# An antibody Fv against a lysine-centred site on a Tobe domain

A lysine projects from a strand near the N-terminus of the target, a Tobe domain protein from Bacteroidota. Small threonine and valine side chains lie around it, with acidic loops and further basic residues beyond. The binder is an antibody Fv, and every structure and outcome described here is a computed prediction that has not been measured in an experiment.

Target sequence: MNILTGKITAIEVSGSLSLVTAVAEDVVLKSIVIETPETASYLQEGRPVKLLFKETEVIIGVGNLSNISLQNRIAGTVSSIEKGSLISRLVINTRLGEIVSVITTRAVEQLNIDINAEVKAMIKTNEMMLSE

Starting Fv: VH: EVQLQESGPSLVKPSQTLSLTCSVTGDSKTIPWLSWIRKFPGNKLEYMGYINYNGHTGYHPSLKSRISITRDTSKNQHYLQLSSVTTEDTATYYCANAFGEYWGEGTLVTVSA VL: DIVLTQSPATLSVTPGDSVSLSCRASQSVGDYLHWYQQKSHESPRLLIKYASQSVSGIPSRFSGSGSGTDFTLSINSVETEDFGMYFCQQLYSAIETFGGGTKLEIK

The two are predicted to dock like this:
């Protein structure tokens, strides 16, 4: 489980859903939750939150990523790769700390990802979870 | 990496408005949440307020009637204005990011006749 | 306002001693507490984030513990460069607050 800490800067409510925007250092991150400020008191501007996402939900991008709908993008460099026969575990050094991604070994090979590769760690807003 | 630098006058007369600038340079020129903090003589720190990327501000309740935090995104600058200053506003003024990873060098402002 | 009370106000030690600095919050702040060092004529330097997490470039002799209302900064084997002011900061509320500081000085 990857865990980051952010500070809430905006909350957009529609029905029982909230699109929560938070900042971690100079990186803006977004999460959709089934909570509102009326049902969850921590949903307030300026409040800190934990942003949680599974290692298996981290998509690794290289090169031109301008035509992809993913809103959470964290730039970093690959510091280690644990290559299995089917599955590889990547550690990405980012401004927010280490982020772990688990992707197929074939994807690692097709993207030519090596140690020190410059990548974006990307997470869907639906796969970003919040905790107090 | 990001660098923050405060600038402005070092001496302000009582009843005037203190005006400071925080300039942002480095890898990211956008600071999504910028805070102003001051340190009084005697090593007391006070969080003055913030401005976030959408222009929303929050101010310390004791300053709310006298403080204004603004920004100019085209210049990568943030501004602090504190009106009706007294000698009690003499302090070193800092800008910092959301979680205090980056602080400016600070600028001493003296309020004296 | 969340009040942070630091103790002691001054701590006189000899290099090589191990020390603990206390920060107590008037209400729970979870783990949203940072520790800073500030030497004369310098900006605050972040030492520990989120109560207990290490910061890159900070010597391992600095560690933090606690949650909720009671927090401790520990310095194992104080070095001469460690003398100065230490502040805690809560980041639980949008309008943050700082403790009054602990001065670490040579005995």
């Amino acid at each position: 489980m990857n865990i980051l800490t952010g500070k809430i800067t905006a909350i957009e409510v529609s029905g029982s859903l909230s699109l929560v925007t938070a900042v971690a250092e100079d990186v803006v991150l977004k999460s959709i939750v089934i909570e509102t400020p009326e049902t969850a008191s921590y949903l307030q501007e300026g409040r800190p939150v934990k942003l949680l996402f599974k290692e298996t939900e981290v998509i690794i991008g290289v090169g031109n990523l301008s035509n992809i709908s993913l809103q959470n993008r964290i730039a970093g460099t690959v510091s280690s790769i644990e290559k299995g026969s089917l599955i590889s575990r990547l550690v990405i050094n980012t401004r927010l700390g280490e982020i772990v991604s688990v992707i197929t070994t074939r994807a690692v090979e097709q993207l030519n990802i090596d140690i020190n590769a410059e990548v974006k760690a990307m997470i869907k807003t639906n796969e970003m979870m919040l905790s107090e | 990496e990001v660098q923050l630098q405060e600038s402005g006058p070092s001496l302000v007369k009582p009843s005037q408005t203190l005006s400071l600038t925080c300039s942002v340079t480095g890898d990211s020129k956008t600071i999504p949440w910028l805070s102003w903090i001051r340190k009084f003589p005697g090593n007391k720190l006070e969080y003055m307020g913030y401005i976030n990327y959408n222009g929303h501000t929050g101010y310390h309740p004791s300053l709310k009637s006298r403080i204004s935090i603004t920004r100019d995104t085209s210049k990568n600058q943030h501004y602090l204005q504190l009106s009706s200053v007294t000698t009690e506003d003499t302090a070193t003024y800092y800008c910092a990011n959301a979680f205090g990873e980056y602080w400016g060098e600070g600028t001493l402002v003296t309020v004296s006749a | 306002d969340i009040v942070l009370t630091q103790s002691p106000a001054t701590l006189s030690v000899t290099p090589g001693d191990s020390v603990s600095l206390s920060c107590r919050a008037s209400q729970s702040v979870g783990d949203y507490l940072h520790w800073y060092q500030q030497k004369s004529h310098e900006s605050p330097r972040l030492l520990i984030k989120y109560a207990s997490q290490s910061v890159s470039g900070i010597p391992s002799r600095f560690s933090g513990s606690g949650s909720g209302t009671d927090f401790t900064l520990s310095i194992n084997s104080v070095e001469t460069e460690d003398f100065g002011m230490y502040f805690c900061q809560q980041l639980y509320s949008a309008i943050e607050t700082f403790g009054g500081g602990t001065k670490l000085e040579i005995k």

Numbering runs sequentially along each chain. Binder residues are marked heavy or light, and unmarked residues belong to the target.

In the starting model, that lysine, Lys7, lies against heavy Trp33 and heavy Phe99, forms a salt bridge with light Glu96 and hydrogen-bonds to the backbone of heavy Ala98. The heavy chain also covers Thr9, Val23 and the acidic Glu25, Asp26 and Glu45, while the light chain meets Thr5 and the stretch from Gly46 to Lys50. Each variant is built on the current lead and compared with it, beginning with the starting Fv.

## The Thr5 edge and the central strand

The first variant combines heavy N97F with light Y50M, and is predicted to be harmful. Heavy Phe97 only grazes Glu25 and Asp26, so its ring finds little to cover, while light Met50 rests on Thr5 as the tyrosine does. Elsewhere, hydrogen bonds from heavy Ala98 to Lys7 and from heavy Tyr50 to Glu45 disappear. These contacts do not reveal which mutation is responsible.

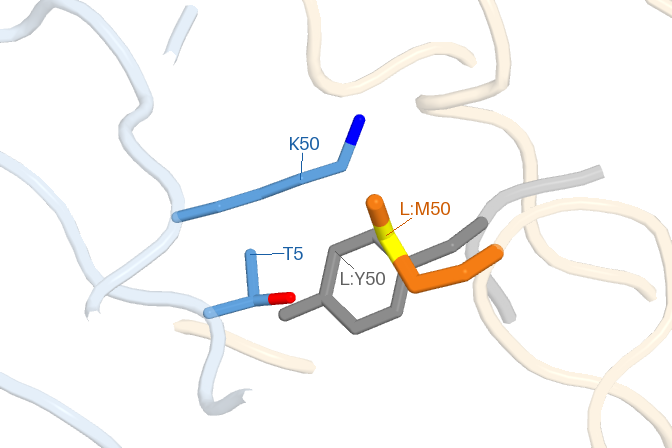
Light Y50M beside target Thr5 and Lys50, with the old side chain in gray, the new one in orange and target residues in blue. Dashes in these pictures mark polar contacts in a single prediction; the text goes by what most predictions agree on, which may be fewer bonds.

With heavy Y50E, light Y32L and light Y50F together, the modelled interface deteriorates sharply. No reliable pose emerges, so only the original contacts can be read. Heavy Tyr50 hydrogen-bonds to Glu45, where a glutamate could bring repulsion. Light Tyr32 spreads across Thr5, Pro48 and Lys50, a surface that leucine may cover less well, and light Tyr50 adjoins it on Thr5.

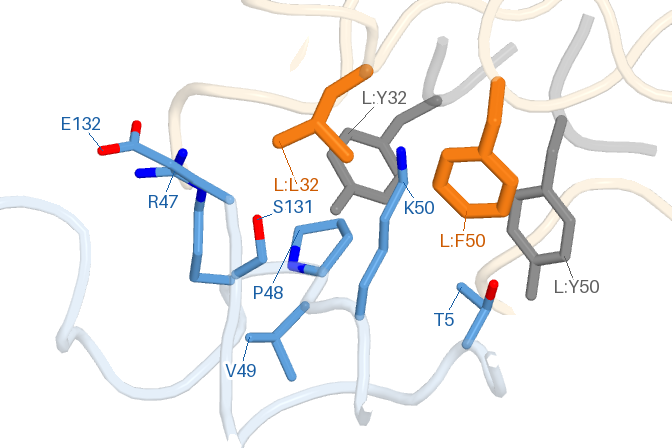
Light Y32L and Y50F, with target residues including Thr5, Pro48 and Lys50.

Heavy W33F paired with heavy E101R is predicted to be harmless, with no clear gain. The phenylalanine stays on Lys7 but gives up the tryptophan's reach to Thr9 and Gly46. Arginine removes a negative charge from beside Glu25, although it hardly contacts that residue. Relief of repulsion may offset reduced packing, or both effects may be small. The starting Fv remains the current lead.

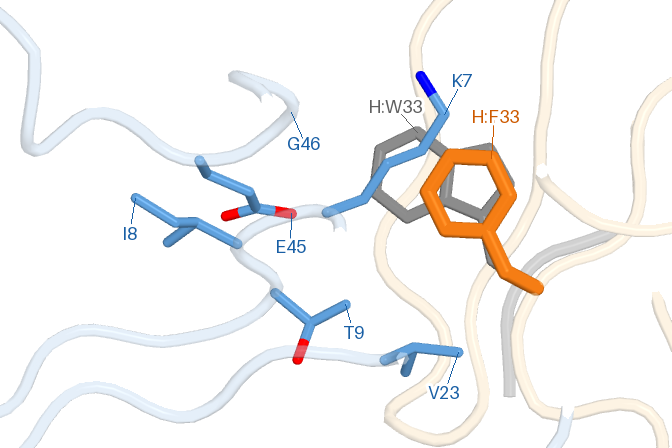
Heavy W33F among target Lys7, Thr9, Val23 and Gly46.

A variant carrying heavy P32L, heavy E101D and light L91D gives a predicted loss. Heavy Pro32 sits on Val23, Asp26 and Val28, whereas the leucine finds no stable contact in this model. Heavy Asp101 keeps a negative charge near Glu25. Light Asp91 gains a salt bridge to Lys7, but any benefit appears to be outweighed, and the set is dropped.

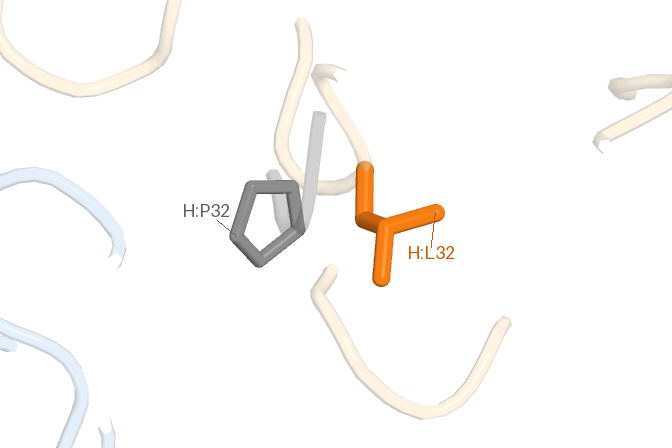
Heavy P32L, with the earlier binder overlaid on the new pose and no target residue near enough to be drawn.

## The acidic loops and Lys7

When heavy H56K accompanies heavy E101R, predicted affinity is higher. The lysine replaces a histidine hydrogen bond to Glu45 with a salt bridge, plausibly because it is longer and more reliably charged. Heavy Arg101 again removes the like-charge pairing with Glu25. Heavy Tyr50 and heavy Asn52 lose their hydrogen bonds to Glu45, while heavy Tyr53 gains one to Thr9 and settles on Val23 and Val28. Both mutations suit the acidic surroundings, and both enter the current lead.

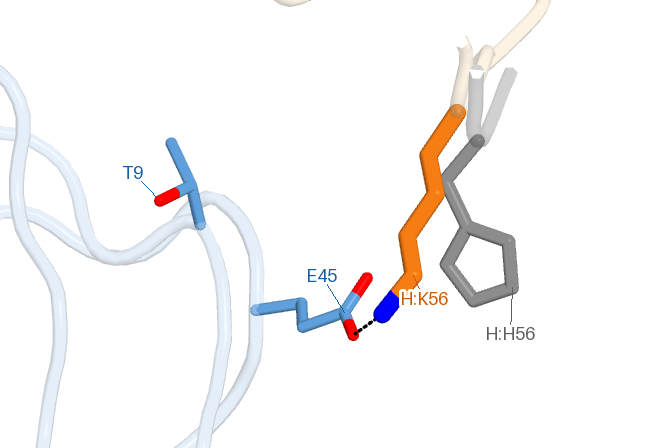
Heavy H56K with target Glu45 and Thr9.

Heavy T30R and heavy P32L come next, and the modelled interface improves. The threonine has no lasting contact, but arginine reaches Asp26 and forms a salt bridge, despite lying near the like charge of Arg95. Heavy Leu32 keeps the proline's contacts with Val23 and Asp26 and adds Val27. The same leucine made no stable contact earlier, so its placement seems to depend on the surrounding sequence. The pair is carried forward.

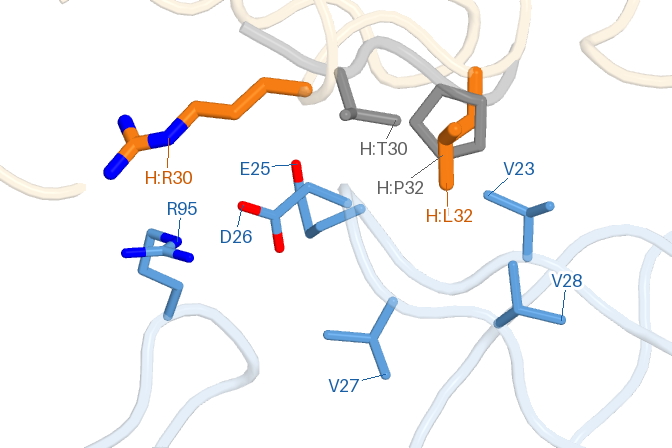
Heavy T30R and P32L facing target Val23, Asp26, Val27 and Arg95.

Light L91D, now tested alone, is predicted to be helpful. Leucine only brushes Lys7 and Pro48, whereas aspartate forms a salt bridge with Lys7. Heavy Arg101 also picks up a hydrogen bond to the Arg95 backbone. Here the gain belongs to one mutation, probably because a carboxylate suits the lysine's charged tip better than a hydrocarbon does. It joins the current lead, showing that a useful mutation can be hidden in an unfavorable combination.

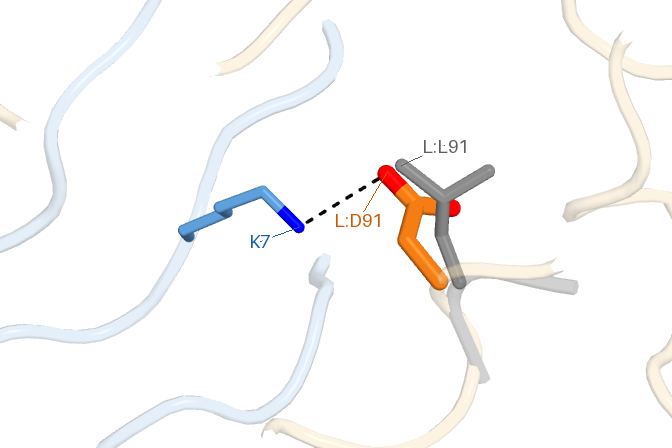
Light L91D next to target Lys7.

## The flanks of the site

Combining heavy Y50K, light Y32G and light Y50L produces a large predicted loss. The complex again cannot be placed with confidence. Heavy Tyr50 makes only marginal contact with Gly46 in the current lead, which directs suspicion toward the light chain. There, glycine removes the whole side chain covering Thr5, Pro48 and Lys50, and leucine replaces the neighboring ring on Thr5. Disturbed packing within the Fv could also contribute.

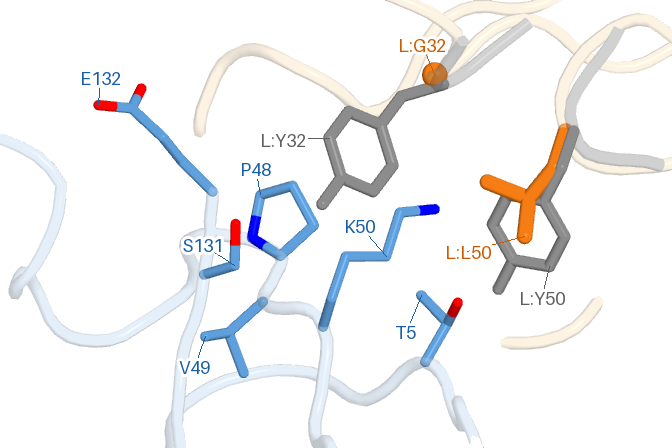
Light Y32G and Y50L, with the variant overlaid on the earlier pose near target Thr5, Pro48 and Lys50.

For heavy R30N with heavy F99W, predicted affinity is lower. The short, neutral asparagine gives up the Asp26 salt bridge and makes no persistent contact. Tryptophan keeps the phenylalanine's contacts with Val23, Ala24 and Glu25 but loses Gly6 and Lys7, so the larger ring covers less of the site. Either change could account for the result.

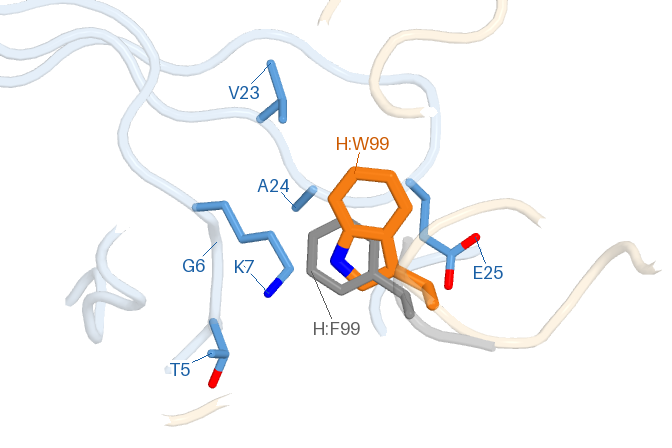
Heavy F99W with target Gly6, Lys7, Val23, Ala24 and Glu25.

The pairing of heavy N52A and heavy N54L is predicted to be harmful. Both asparagines lie only loosely against Thr9 in the current lead. Alanine remains just as peripheral, and leucine has no settled contact. Between them, heavy Tyr53 loses its packing and hydrogen bond with Thr9, which suggests that lightly engaged residues can matter by positioning a loop.

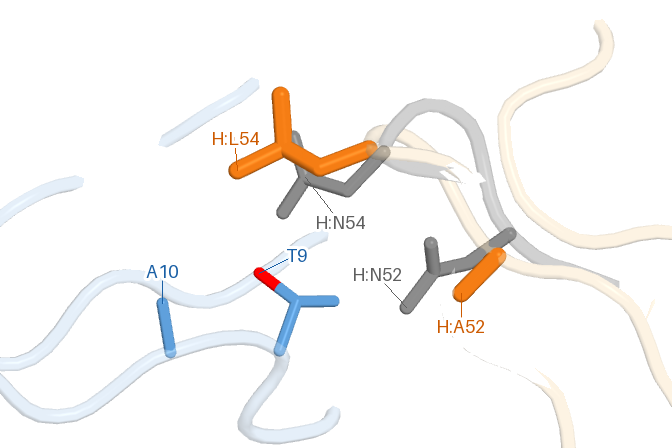
Heavy N52A and N54L near target Thr9 and Ala10.

## The light chain around Gly46 and Arg47

Light A94P leaves predicted affinity essentially unchanged. Proline keeps the alanine's contact with Gly46 and extends to Arg47. The position appears to accept either compact side chain, but the added contact brings no evident advantage, and the current lead keeps alanine.

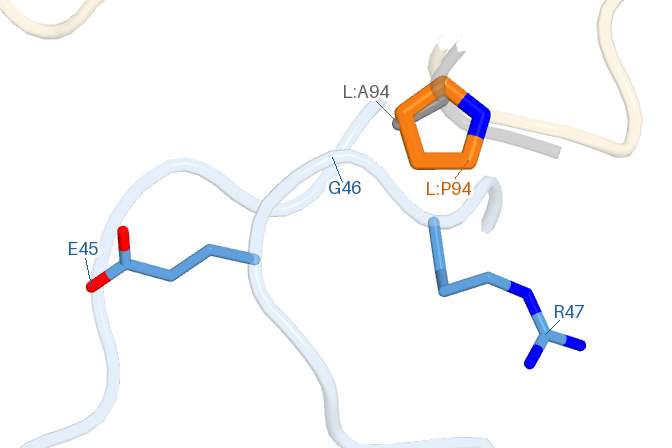
Light A94P alongside target Glu45, Gly46 and Arg47.

Under light D91G and light Y92D, the modelled interface deteriorates. Glycine removes the salt bridge to Lys7. Light Asp92 keeps the backbone hydrogen bond to Arg47 and trades the tyrosine's packing and side-chain hydrogen bond for a salt bridge. Given the earlier gain from light Asp91 alone, its removal is a likely cause, although losing the ring may also count. Ion pairs at different sites need not be interchangeable.

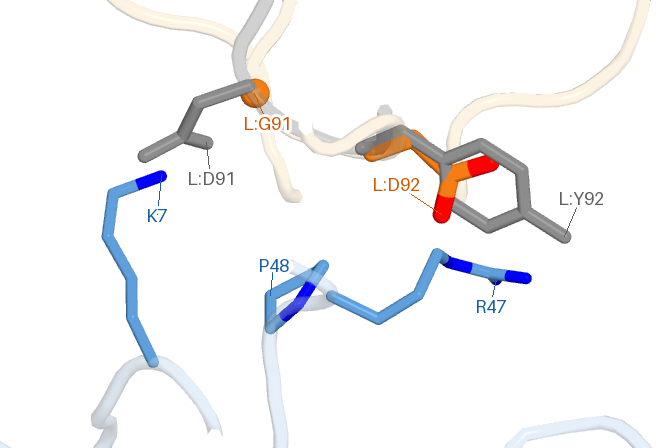
Light D91G and Y92D with target Lys7, Arg47 and Pro48.

## The Thr9 strand and the Lys50 side

Heavy W33I, heavy N52F and heavy A98G together yield a predicted gain. Isoleucine stays on Lys7 and exchanges the tryptophan's Thr9 contact for Val23. Heavy Phe52 lies against Thr9, which heavy Tyr53 vacates, and heavy Asn54 hydrogen-bonds to the Thr9 backbone. Heavy Gly98 makes a backbone hydrogen bond to Lys7, perhaps helped by its flexibility. This looks like a joint repacking, with no one mutation shown to be responsible, and all three enter the current lead.

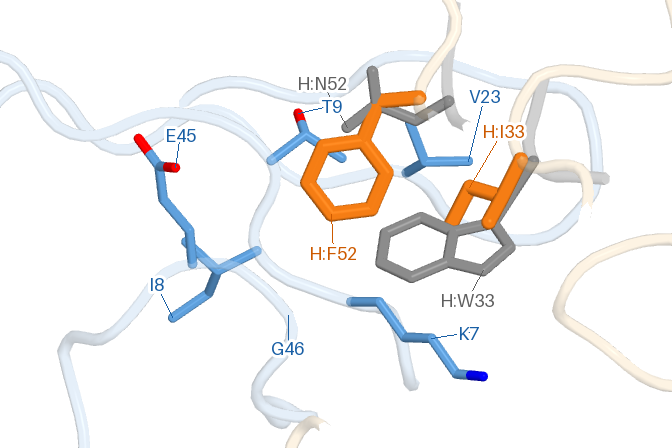
Heavy W33I and N52F around target Lys7, Thr9 and Val23.

Light Y32R with light A94N is predicted to be very harmful. The tyrosine covers Thr5, Pro48, Lys50 and Glu132, while arginine retains only Pro48 and places a positive charge near Lys50. Light Asn94 leaves Gly46 for a hydrogen bond to Gln44, and light Asp91 loses its packing against Lys7. Lost aromatic coverage and charge repulsion offer a plausible explanation, though the asparagine may share the blame.

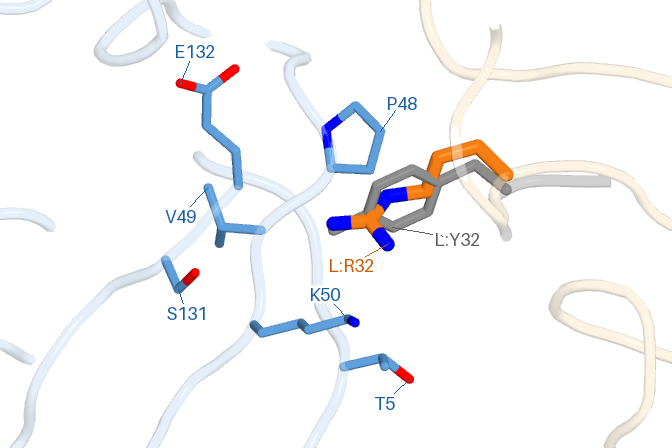
Light Y32R with target Thr5, Pro48, Lys50 and Glu132.

Light Y50H on its own is predicted to be harmless. Histidine rests on Thr5 much as tyrosine does, and heavy Tyr53 regains contact with Thr9. A smaller ring seems sufficient here, but with no clear gain the current lead keeps tyrosine.

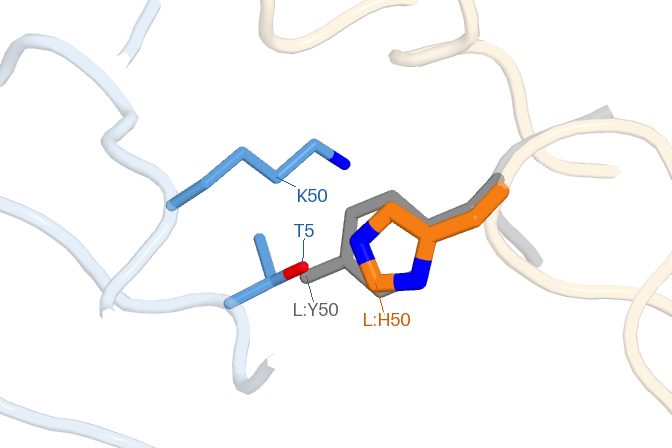
Light Y50H beside target Thr5 and Lys50.

## The site as a whole

The best design carries heavy T30R, P32L, W33I, N52F, H56K, A98G and E101R, together with light L91D. Its predicted affinity is much higher than that of the starting Fv, and its interface is modelled with confidence.

Final Fv: VH: EVQLQESGPSLVKPSQTLSLTCSVTGDSKRILILSWIRKFPGNKLEYMGYIFYNGKTGYHPSLKSRISITRDTSKNQHYLQLSSVTTEDTATYYCANGFGRYWGEGTLVTVSA VL: DIVLTQSPATLSVTPGDSVSLSCRASQSVGDYLHWYQQKSHESPRLLIKYASQSVSGIPSRFSGSGSGTDFTLSINSVETEDFGMYFCQQDYSAIETFGGGTKLEIK

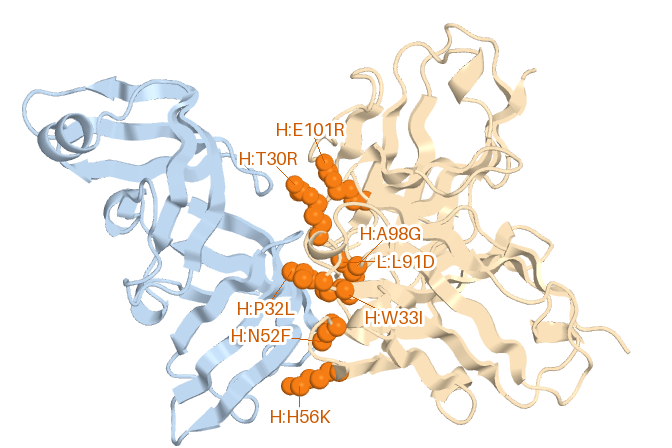
The whole final complex, with the target in pale blue, the binder in pale orange and side chains that differ from the start as orange spheres.

The predictions favor surrounding Lys7 with complementary groups: carboxylates from light Asp91 and light Glu96, the backbone of heavy Gly98, and nonpolar surface from heavy Ile33 and heavy Phe99. Light Asp91 has the most direct support, since it is helpful alone. At the acidic loops they favor long, positive side chains, with heavy Arg30 facing Asp26 and heavy Lys56 facing Glu45, and no acid at heavy 101 near Glu25. Between these charges, heavy Leu32 and heavy Tyr53 cover the valines around Val23, while heavy Phe52 and heavy Asn54 engage the side chain and backbone of Thr9.

On the other flank, the models favor keeping light Tyr32 across Thr5, Pro48 and Lys50, with light Asp31 pairing with Lys50 and light Tyr92 at Arg47. Every variant that replaces light Tyr32 suffers a large predicted loss, although each also carries other mutations. Light 50 tolerates histidine, and light 94 tolerates proline. The changes to avoid, judging from these combinations, are removing the light Tyr32 ring, placing positive charge beside Lys50, giving up the salt bridges to Lys7 or Asp26, and adding bulk that covers no more of the target.